# Mutations in a minibinder against a HicB-like antitoxin

The target was a HicB-like antitoxin domain-containing protein from Pseudomonadota, possibly one domain of the full protein.

Target sequence: MKFDPEAYTITIRKEEIDDEILYVGRVAEFPNISVFEEDFETARNLVIDAIKTLKNIADETHSEFPHPYLATSNEFRERASSFS

Starting minibinder, 93 residues: PSAKERRAARFNRFVVEAADELLRQDLPPAQREAHRRIRRAAARGDLDRVIELAAESPFARVRRLRLPNGSEYVTVVLLGPGLLPPFYINLRQ

Predicted starting complex, target first:
Amino acid sequence: MKFDPEAYTITIRKEEIDDEILYVGRVAEFPNISVFEEDFETARNLVIDAIKTLKNIADETHSEFPHPYLATSNEFRERASSFS
Amino acid sequence: PSAKERRAARFNRFVVEAADELLRQDLPPAQREAHRRIRRAAARGDLDRVIELAAESPFARVRRLRLPNGSEYVTVVLLGPGLLPPFYINLRQ
Repeated sequence: MKFDPEAYTITIRKEEIDDEILYVGRVAEFPNISVFEEDFETARNLVIDAIKTLKNIADETHSEFPHPYLATSNEFRERASSFS
Repeated sequence: PSAKERRAARFNRFVVEAADELLRQDLPPAQREAHRRIRRAAARGDLDRVIELAAESPFARVRRLRLPNGSEYVTVVLLGPGLLPPFYINLRQ
């Protein structure tokens, strides 16, 4: 599958940190990525840059790079039942 | 403090936290010393030294980027013992 940073599970959430409201970007496949920015689009762009940066590092070091999580039949079933 | 000063303080705090997490692991001696040096610079608020040390370290990376809105960022990546998973920390210039 071709590398696509947008295929990863990206979460952008508005959170209070040190009495400031920031948009926090996280990636489920890379729990050590955390981005903290004052607006949504900046947080999103930096998360995507983080994924690309990690891919470049993995390529430089000839390391395996985690694939995006794929929906499974169990995961799909759980999402469908939450709509009922 | 100004927005720039708050961002620099937050960046340095996150560098300390990332380095502390890495230093709790069993690191090769050279990697441990490299992360320790970066941590010390961040702890004293020396932003320029953090970036300089990260650029010189084989166990870190420094990237500069410009977003479509014209904002400029410096990012510091601290590598883990297997190079992955690393810590990614950004600073808006």

The site combined acidic residues with exposed nonpolar surface. Arginines on the binder's first helix paired with target Asp18 and Glu20. Three binder strands covered the target helix running from Thr42 to Glu60, including hydrophobic Leu46, Ala50, Leu54 and Ile57, and also reached target Asn32 and Glu37. All structures and effects described here were computed, and none was confirmed by experiment. Each design was made from the template, meaning the best design up to that point.

1. Arg92Lys changed a residue on the binder's third strand that only grazed target Glu38. Versus the template, the variant was predicted to be an equally good binder, and it was not kept. Lys92 formed a salt bridge with target Glu38, but this pairing brought no evident benefit.

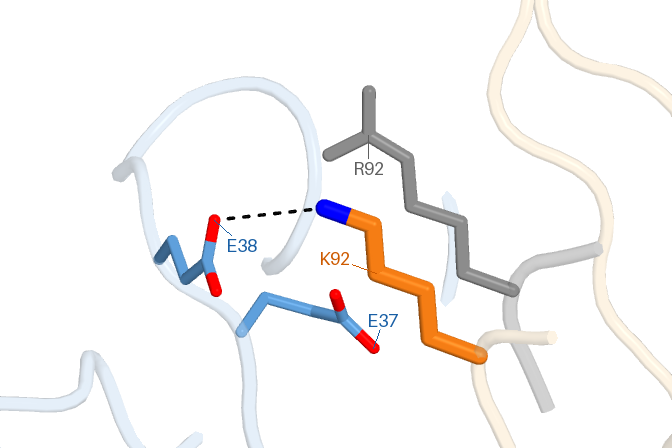
Arg92Lys near target Glu37 and Glu38, with the old side chain in gray, the new one in orange and target residues in blue. Dashes in these pictures mark polar contacts in a single prediction; the text counts only contacts that most of the models share.

2. Arg6Met replaced a residue on the binder's first helix that formed a salt bridge with target Glu20. With this mutation, the template was matched in predicted binding and stayed in place. Met6 hardly reached target Glu20, and binder Asn90 lost its packing against target Leu46. The salt bridge appeared dispensable here, perhaps because binder Arg10 also paired with that glutamate.

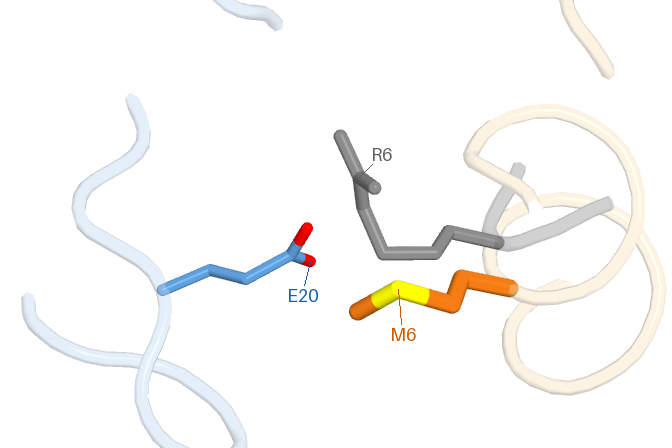
Arg6Met beside target Glu20.

3. Val77Ile and Tyr88Phe were made together. On the binder's second strand, Val77 rested against target Ile57; on the third, Tyr88 hydrogen-bonded to target Asp49 and lay against it, Ala50 and Thr53. The variant was predicted to bind about as well as the template and was set aside. Ile77 only brushed target Thr53 and Ile57. Phe88, lacking the hydroxyl, lost the hydrogen bond but still covered target Ala50 and Thr53, which may have sufficed in this combination.

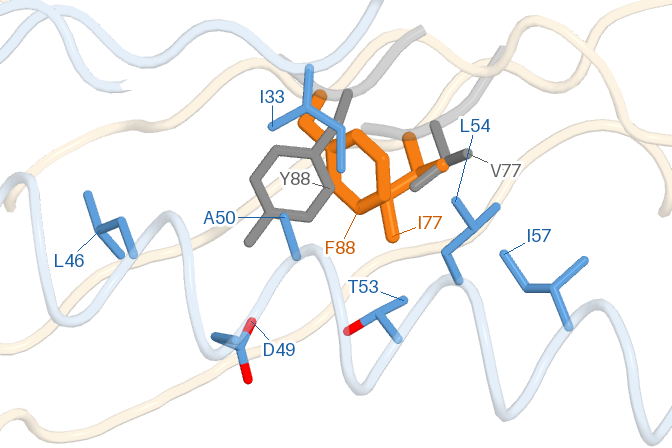
Val77Ile and Tyr88Phe with target residues including Asp49, Ala50, Thr53 and Ile57.

4. Leu67Ser was examined with Tyr88Phe. Binder Leu67, on the first strand, contacted target Thr42 and Asn45, while Tyr88 met target Asp49, Ala50 and Thr53. Modelled binding was essentially unaffected, and the template was retained. Ser67 made no lasting contact, whereas Phe88 spread over target Ile33, Ala50, Thr53 and Leu54. The ring's broader packing may have offset the loss of the leucine, although the two effects were not separated.

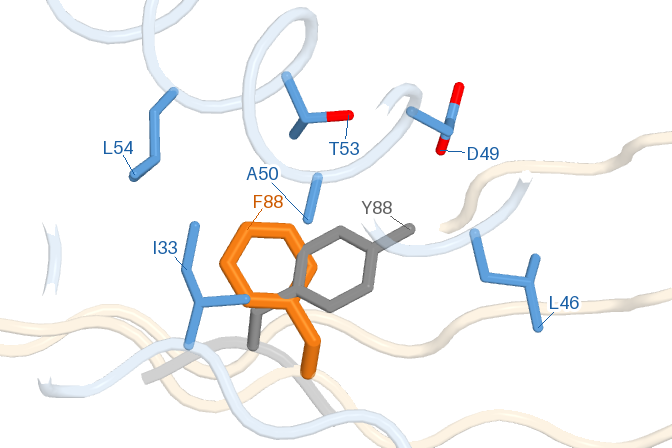
Tyr88Phe among target Ile33, Leu46, Asp49, Ala50, Thr53 and Leu54.

5. Phe14Gln altered a residue on the binder's first helix that leaned on target Phe36. Once it was introduced, the design became a tighter binder in the prediction and took over as the template. Gln14 lay against the same target ring, so the contacts did not explain the gain. A flexible, polar amide may have suited this spot better than a bulky aromatic group.

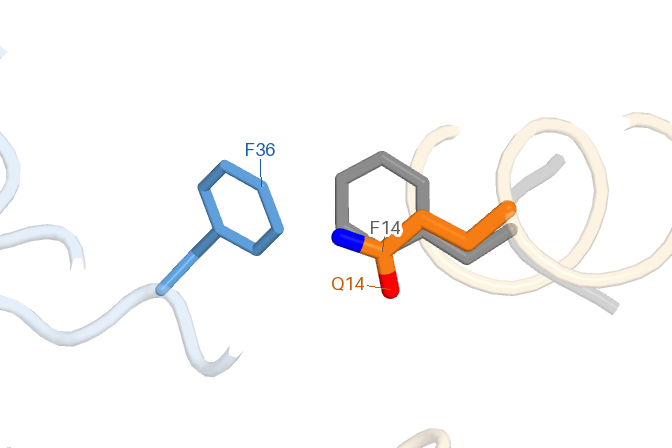
Phe14Gln next to target Phe36.

6. Gln14Lys was combined with Arg92Lys. In the template, binder Gln14 contacted target Phe36, and Arg92 now formed a salt bridge with target Glu38. The design underperformed the template in computed binding and was dropped. Lys14 stayed against target Phe36, but Lys92 had no stable partner. Either the lost salt bridge or the extra charge on an arginine-rich helix could have been responsible; Arg92Lys alone had been neutral on the earlier template, which lacked that bridge.

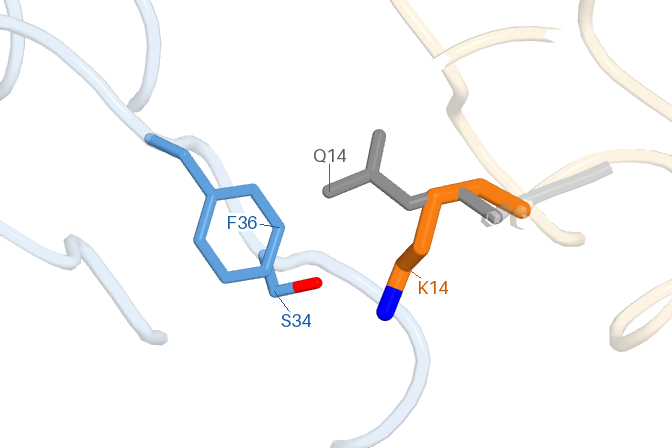
Gln14Lys with target Ser34 and Phe36.

7. Leu67Asn was paired with Asn90Phe. Binder Leu67 lay against target Thr42, Asn45 and Leu46, while Asn90, on the third strand, skimmed target Ser34, Val35 and Leu46. Versus the template, the variant was predicted to be the weaker binder and was not kept. Asn67 retained only a faint contact with target Thr42, and Phe90 pressed against target Val35, Leu46 and Ala50. Since serine had been tolerated at binder position 67 in design 4, crowding by the new ring was plausible, but neither mutation was isolated.

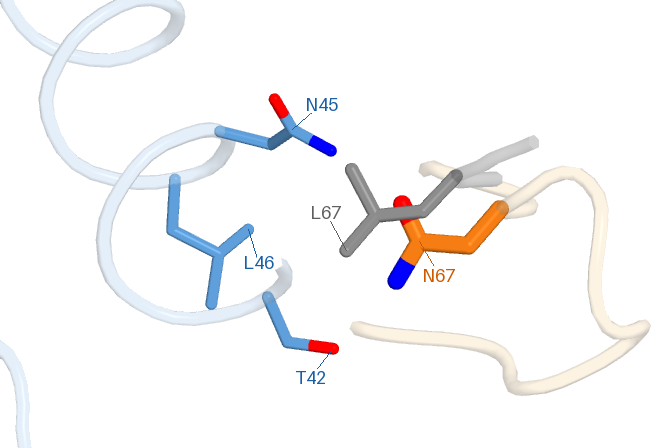
Leu67Asn near target Thr42, Asn45 and Leu46.

8. Phe87Ser removed a ring on the binder's third strand that rested on target Asn32. The template was matched in predicted binding and remained unchanged. Ser87 scarcely touched target Asn32, while binder Leu84 gained a contact with target Pro66. The ring apparently contributed little, or the new contact made up for it.

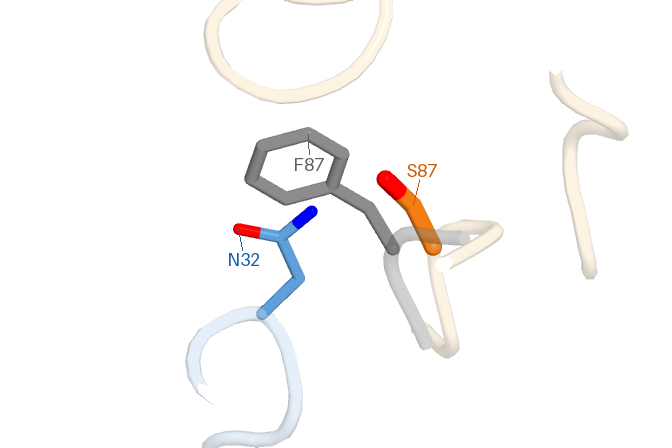
Phe87Ser beside target Asn32.

9. Arg61His was made with Phe87Tyr. Binder Arg61, on the first strand, lay along target Ile57 and formed a salt bridge with target Glu60; Phe87 contacted target Asn32. The variant was predicted to bind worse and was discarded. His61 kept the Ile57 contact without the salt bridge, and Tyr87 stayed on target Asn32, but binder Pro85 lost its backbone hydrogen bond to that asparagine. The cost could not be assigned to either mutation or to either lost interaction.

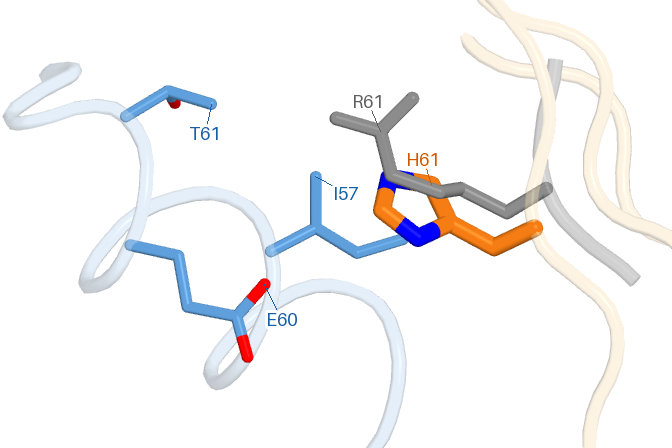
Arg61His with target Ile57, Glu60 and Thr61.

10. Tyr88Phe was examined alone. In this template, the binder's tyrosine hydrogen-bonded to target Asp49 and covered target Ala50 and Thr53. Modelled binding was diminished, so tyrosine was retained. Phe88 added contacts with target Ile33 and Leu54 but gave up the hydrogen bond. Binder Val77 also lost its packing against target Ile57, and Pro85 its backbone bond to target Asn32. The hydroxyl seemed useful here, although designs 3 and 4 suggested that its value depended on the surrounding sequence.

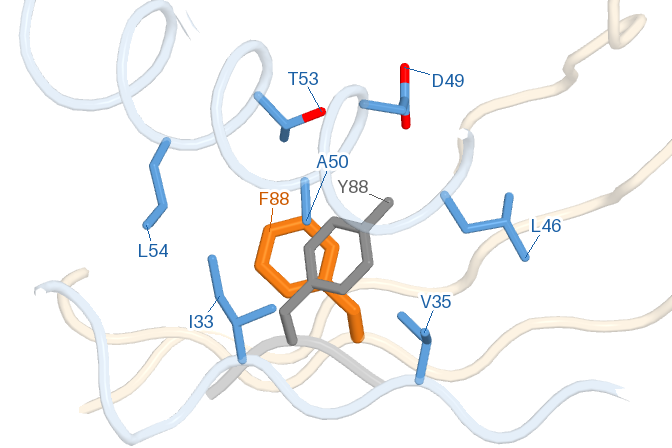
Tyr88Phe with target residues including Ile33, Asp49, Ala50, Thr53 and Leu54.

11. Arg6His replaced the binder arginine that lay against target Glu20 and formed a salt bridge with it. Once it was introduced, the design became a weaker binder in the prediction and was not carried forward. The shorter, mostly uncharged histidine made only marginal contact with target Glu20. Methionine had lost the same bridge without penalty in design 2, so the difference may have come from the changed template or from histidine itself.

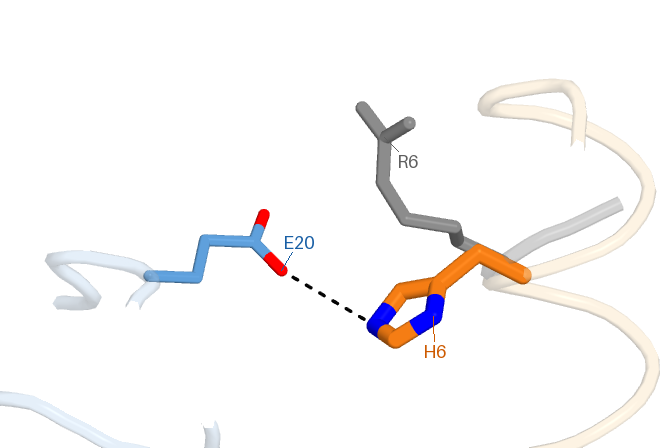
Arg6His beside target Glu20.

12. Arg63Trp changed a residue on the binder's first strand that sat against target Thr53. The design underperformed the template in computed binding and was dropped. Trp63 also sat against target Thr53, leaving the result unexplained by contacts. A rigid, neutral ring may have suited this acidic neighbourhood less well than a flexible, positive side chain.

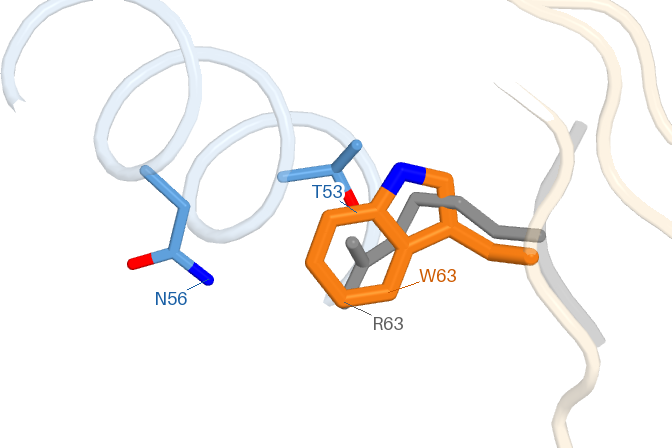
Arg63Trp near target Thr53 and Asn56.

13. Val77Thr and Asn90Pro were made together. Binder Val77 rested on target Ile57, and Asn90 lightly touched target Ser34, Val35 and Leu46. Versus the template, the variant was predicted to be a far stronger binder, and it became the new template. Thr77 only grazed target Thr53 and Ile57, and Pro90 had no persistent target contact. Elsewhere, binder Pro85 gained packing against target Ile33, and Pro86 against target Ala50 and Thr53. Binder Gln14 and Arg63 lost their packing against target Phe36 and Thr53, respectively, and Pro85 its backbone bond to target Asn32. Proline restricts the backbone and may have reseated the third strand, but the gain could be credited only to the pair.

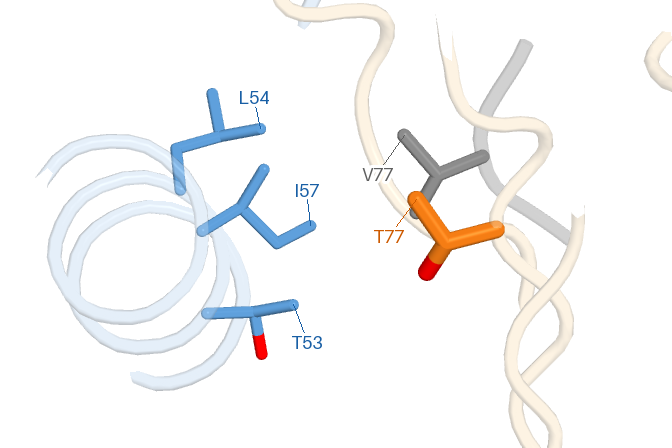
Val77Thr with target Thr53, Leu54 and Ile57.

14. Arg61Glu reversed the charge of the binder residue that formed a salt bridge with target Glu60. The template was matched in predicted binding and was retained. Glu61 sat near the like charge of target Glu60. Binder Gln14 gained contacts with target Phe36 and the Ser34 backbone, and Asn69 a hydrogen bond to target Thr42, while binder Pro85 and Pro86 lost some packing. Either these changes offset the repulsion or the salt bridge was worth little in this template.

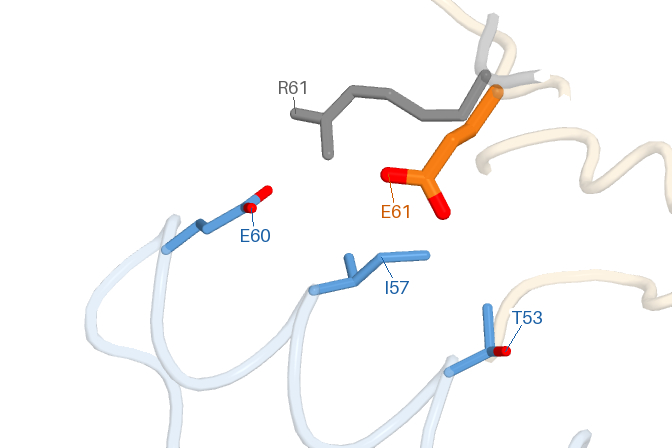
Arg61Glu near target Thr53, Ile57 and Glu60.

15. Gln14Ile was combined with Tyr73Leu. Binder Gln14 only brushed target Ser34 and Phe36, while Tyr73, on the second strand, hydrogen-bonded to target Glu37 and lay against it, Thr42 and Leu46. The variant was predicted to bind about as well and was not kept. Ile14 settled against target Ser34 and Phe36, and Leu73 kept only target Leu46. The binder also shifted on the target, exchanging several other contacts, so gains may have balanced the loss of the tyrosine's interactions.

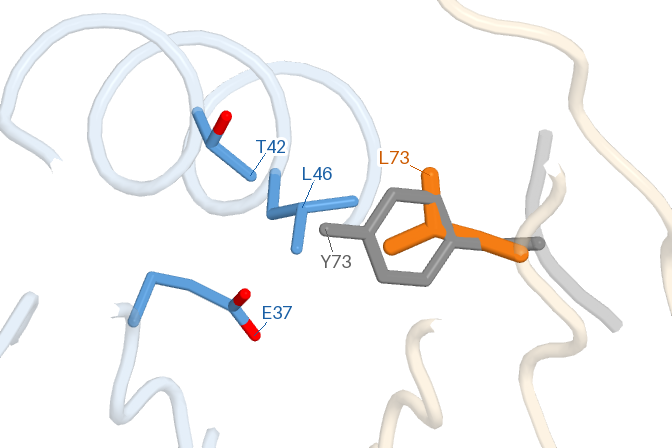
Tyr73Leu with target Glu37, Thr42 and Leu46.

16. Tyr73Asp and Tyr88Arg were examined together. Binder Tyr73 engaged target Glu37, Thr42 and Leu46. Tyr88 lay against target Val35, Leu46 and Asp49, with hydrogen bonds to Asp49 and the target backbone at Leu46 and Ala50. Modelled binding was greatly diminished, and the template stood. The variant could not be placed reliably on the target, so its contacts were unknown. Exchanging two rings for charges probably removed important packing, and binder Asp73 may also have been repelled by target Glu37.

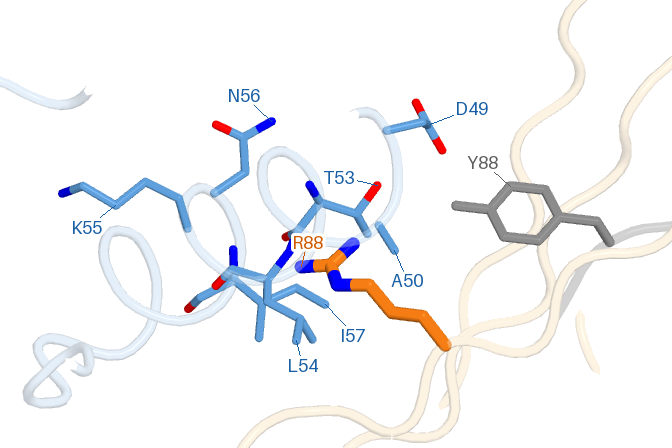
Tyr88Arg, with the variant superimposed on the earlier design's pose, near target residues including Asp49, Ala50, Thr53 and Leu54.

17. Leu84Val and Pro86Leu both changed the binder's third strand. Leu84 skimmed target Asn32 and Leu54, and Pro86 rested on target Ala50 and Thr53. Once both were introduced, the design became a tighter binder in the prediction and replaced the template. Val84 and Leu86 made only slight contact with target Ser63 and Asn32, respectively. Binder Gln14 gained a hydrogen bond to the backbone of target Ser34 and packing against target Phe36, and Arg61 returned to target Ile57. Binder Pro85 lost its packing against target Asn32 and Ile33, and Tyr88 its bond to the target Leu46 backbone. The pair probably acted indirectly, by adjusting how the binder sat.

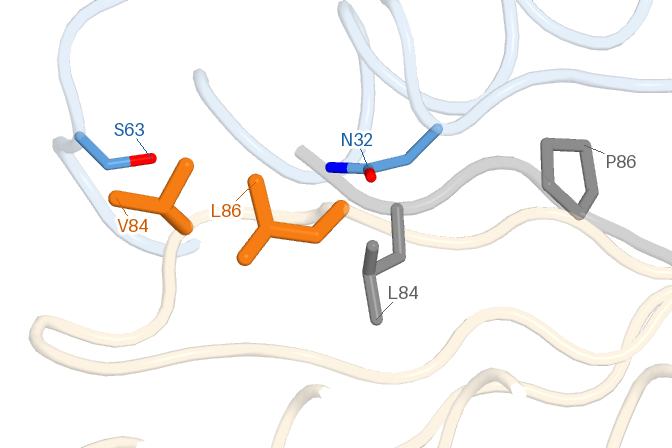
Leu84Val and Pro86Leu near target Asn32 and Ser63, with the earlier binder superimposed on the variant's pose.

Design 17 was the best overall, carrying Phe14Gln, Val77Thr, Leu84Val, Pro86Leu and Asn90Pro. It was predicted to bind far better than the starting design, and its interface was modelled with confidence.

Final sequence: PSAKERRAARFNRQVVEAADELLRQDLPPAQREAHRRIRRAAARGDLDRVIELAAESPFARVRRLRLPNGSEYVTVTLLGPGLVPLFYIPLRQ

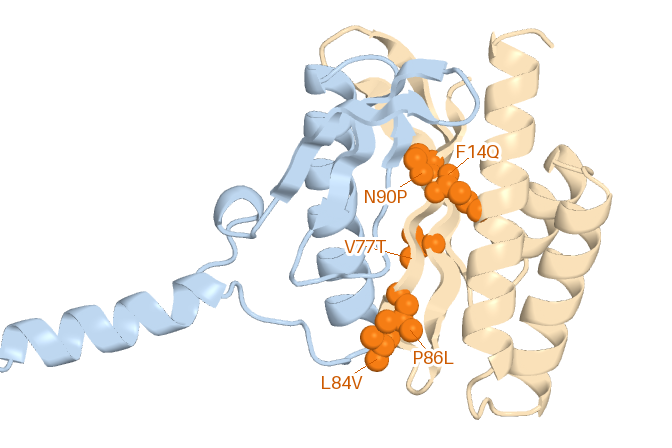
The whole final complex, with the target in pale blue, the binder in pale orange and side chains that differ from the start as orange spheres.

Against this target, the predictions favored a sheet that covered the nonpolar face of the target helix while bonding to the acidic residues around it. Tyrosine served both purposes: binder Tyr73 covered target Leu46 and bonded to Glu37, and Tyr88 covered target Val35, Ala50 and Thr53 and bonded to Asp49. Mostly nonpolar binder residues completed the surface, with Leu65 on target Asp49, Leu67 and Pro90 on target Leu46, Thr77, Leu79 and Pro85 around target Ile57, and Leu83 on target Thr61. At the edges, binder Arg6 and Arg10 paired with target Glu20, Arg7 with target Glu38 and Arg61 with target Glu60, although the charges at binder positions 6 and 61 were not always needed.

Within the binder, the predictions preferred glutamine to phenylalanine at position 14 and favored two pairs, Thr77 with Pro90 and Val84 with Leu86, whose benefit seemed to lie in overall fit. Position 87 tolerated a small polar residue. The predictions weighed strongly against placing charges at both 73 and 88, and also against histidine at 6, tryptophan at 63 and, when made alone on the Gln14 template, phenylalanine at 88. Lys14 with Lys92, Asn67 with Phe90, and His61 with Tyr87 were disfavored as pairs. Added contact at a mutated residue was not, by itself, a reliable sign of better predicted binding.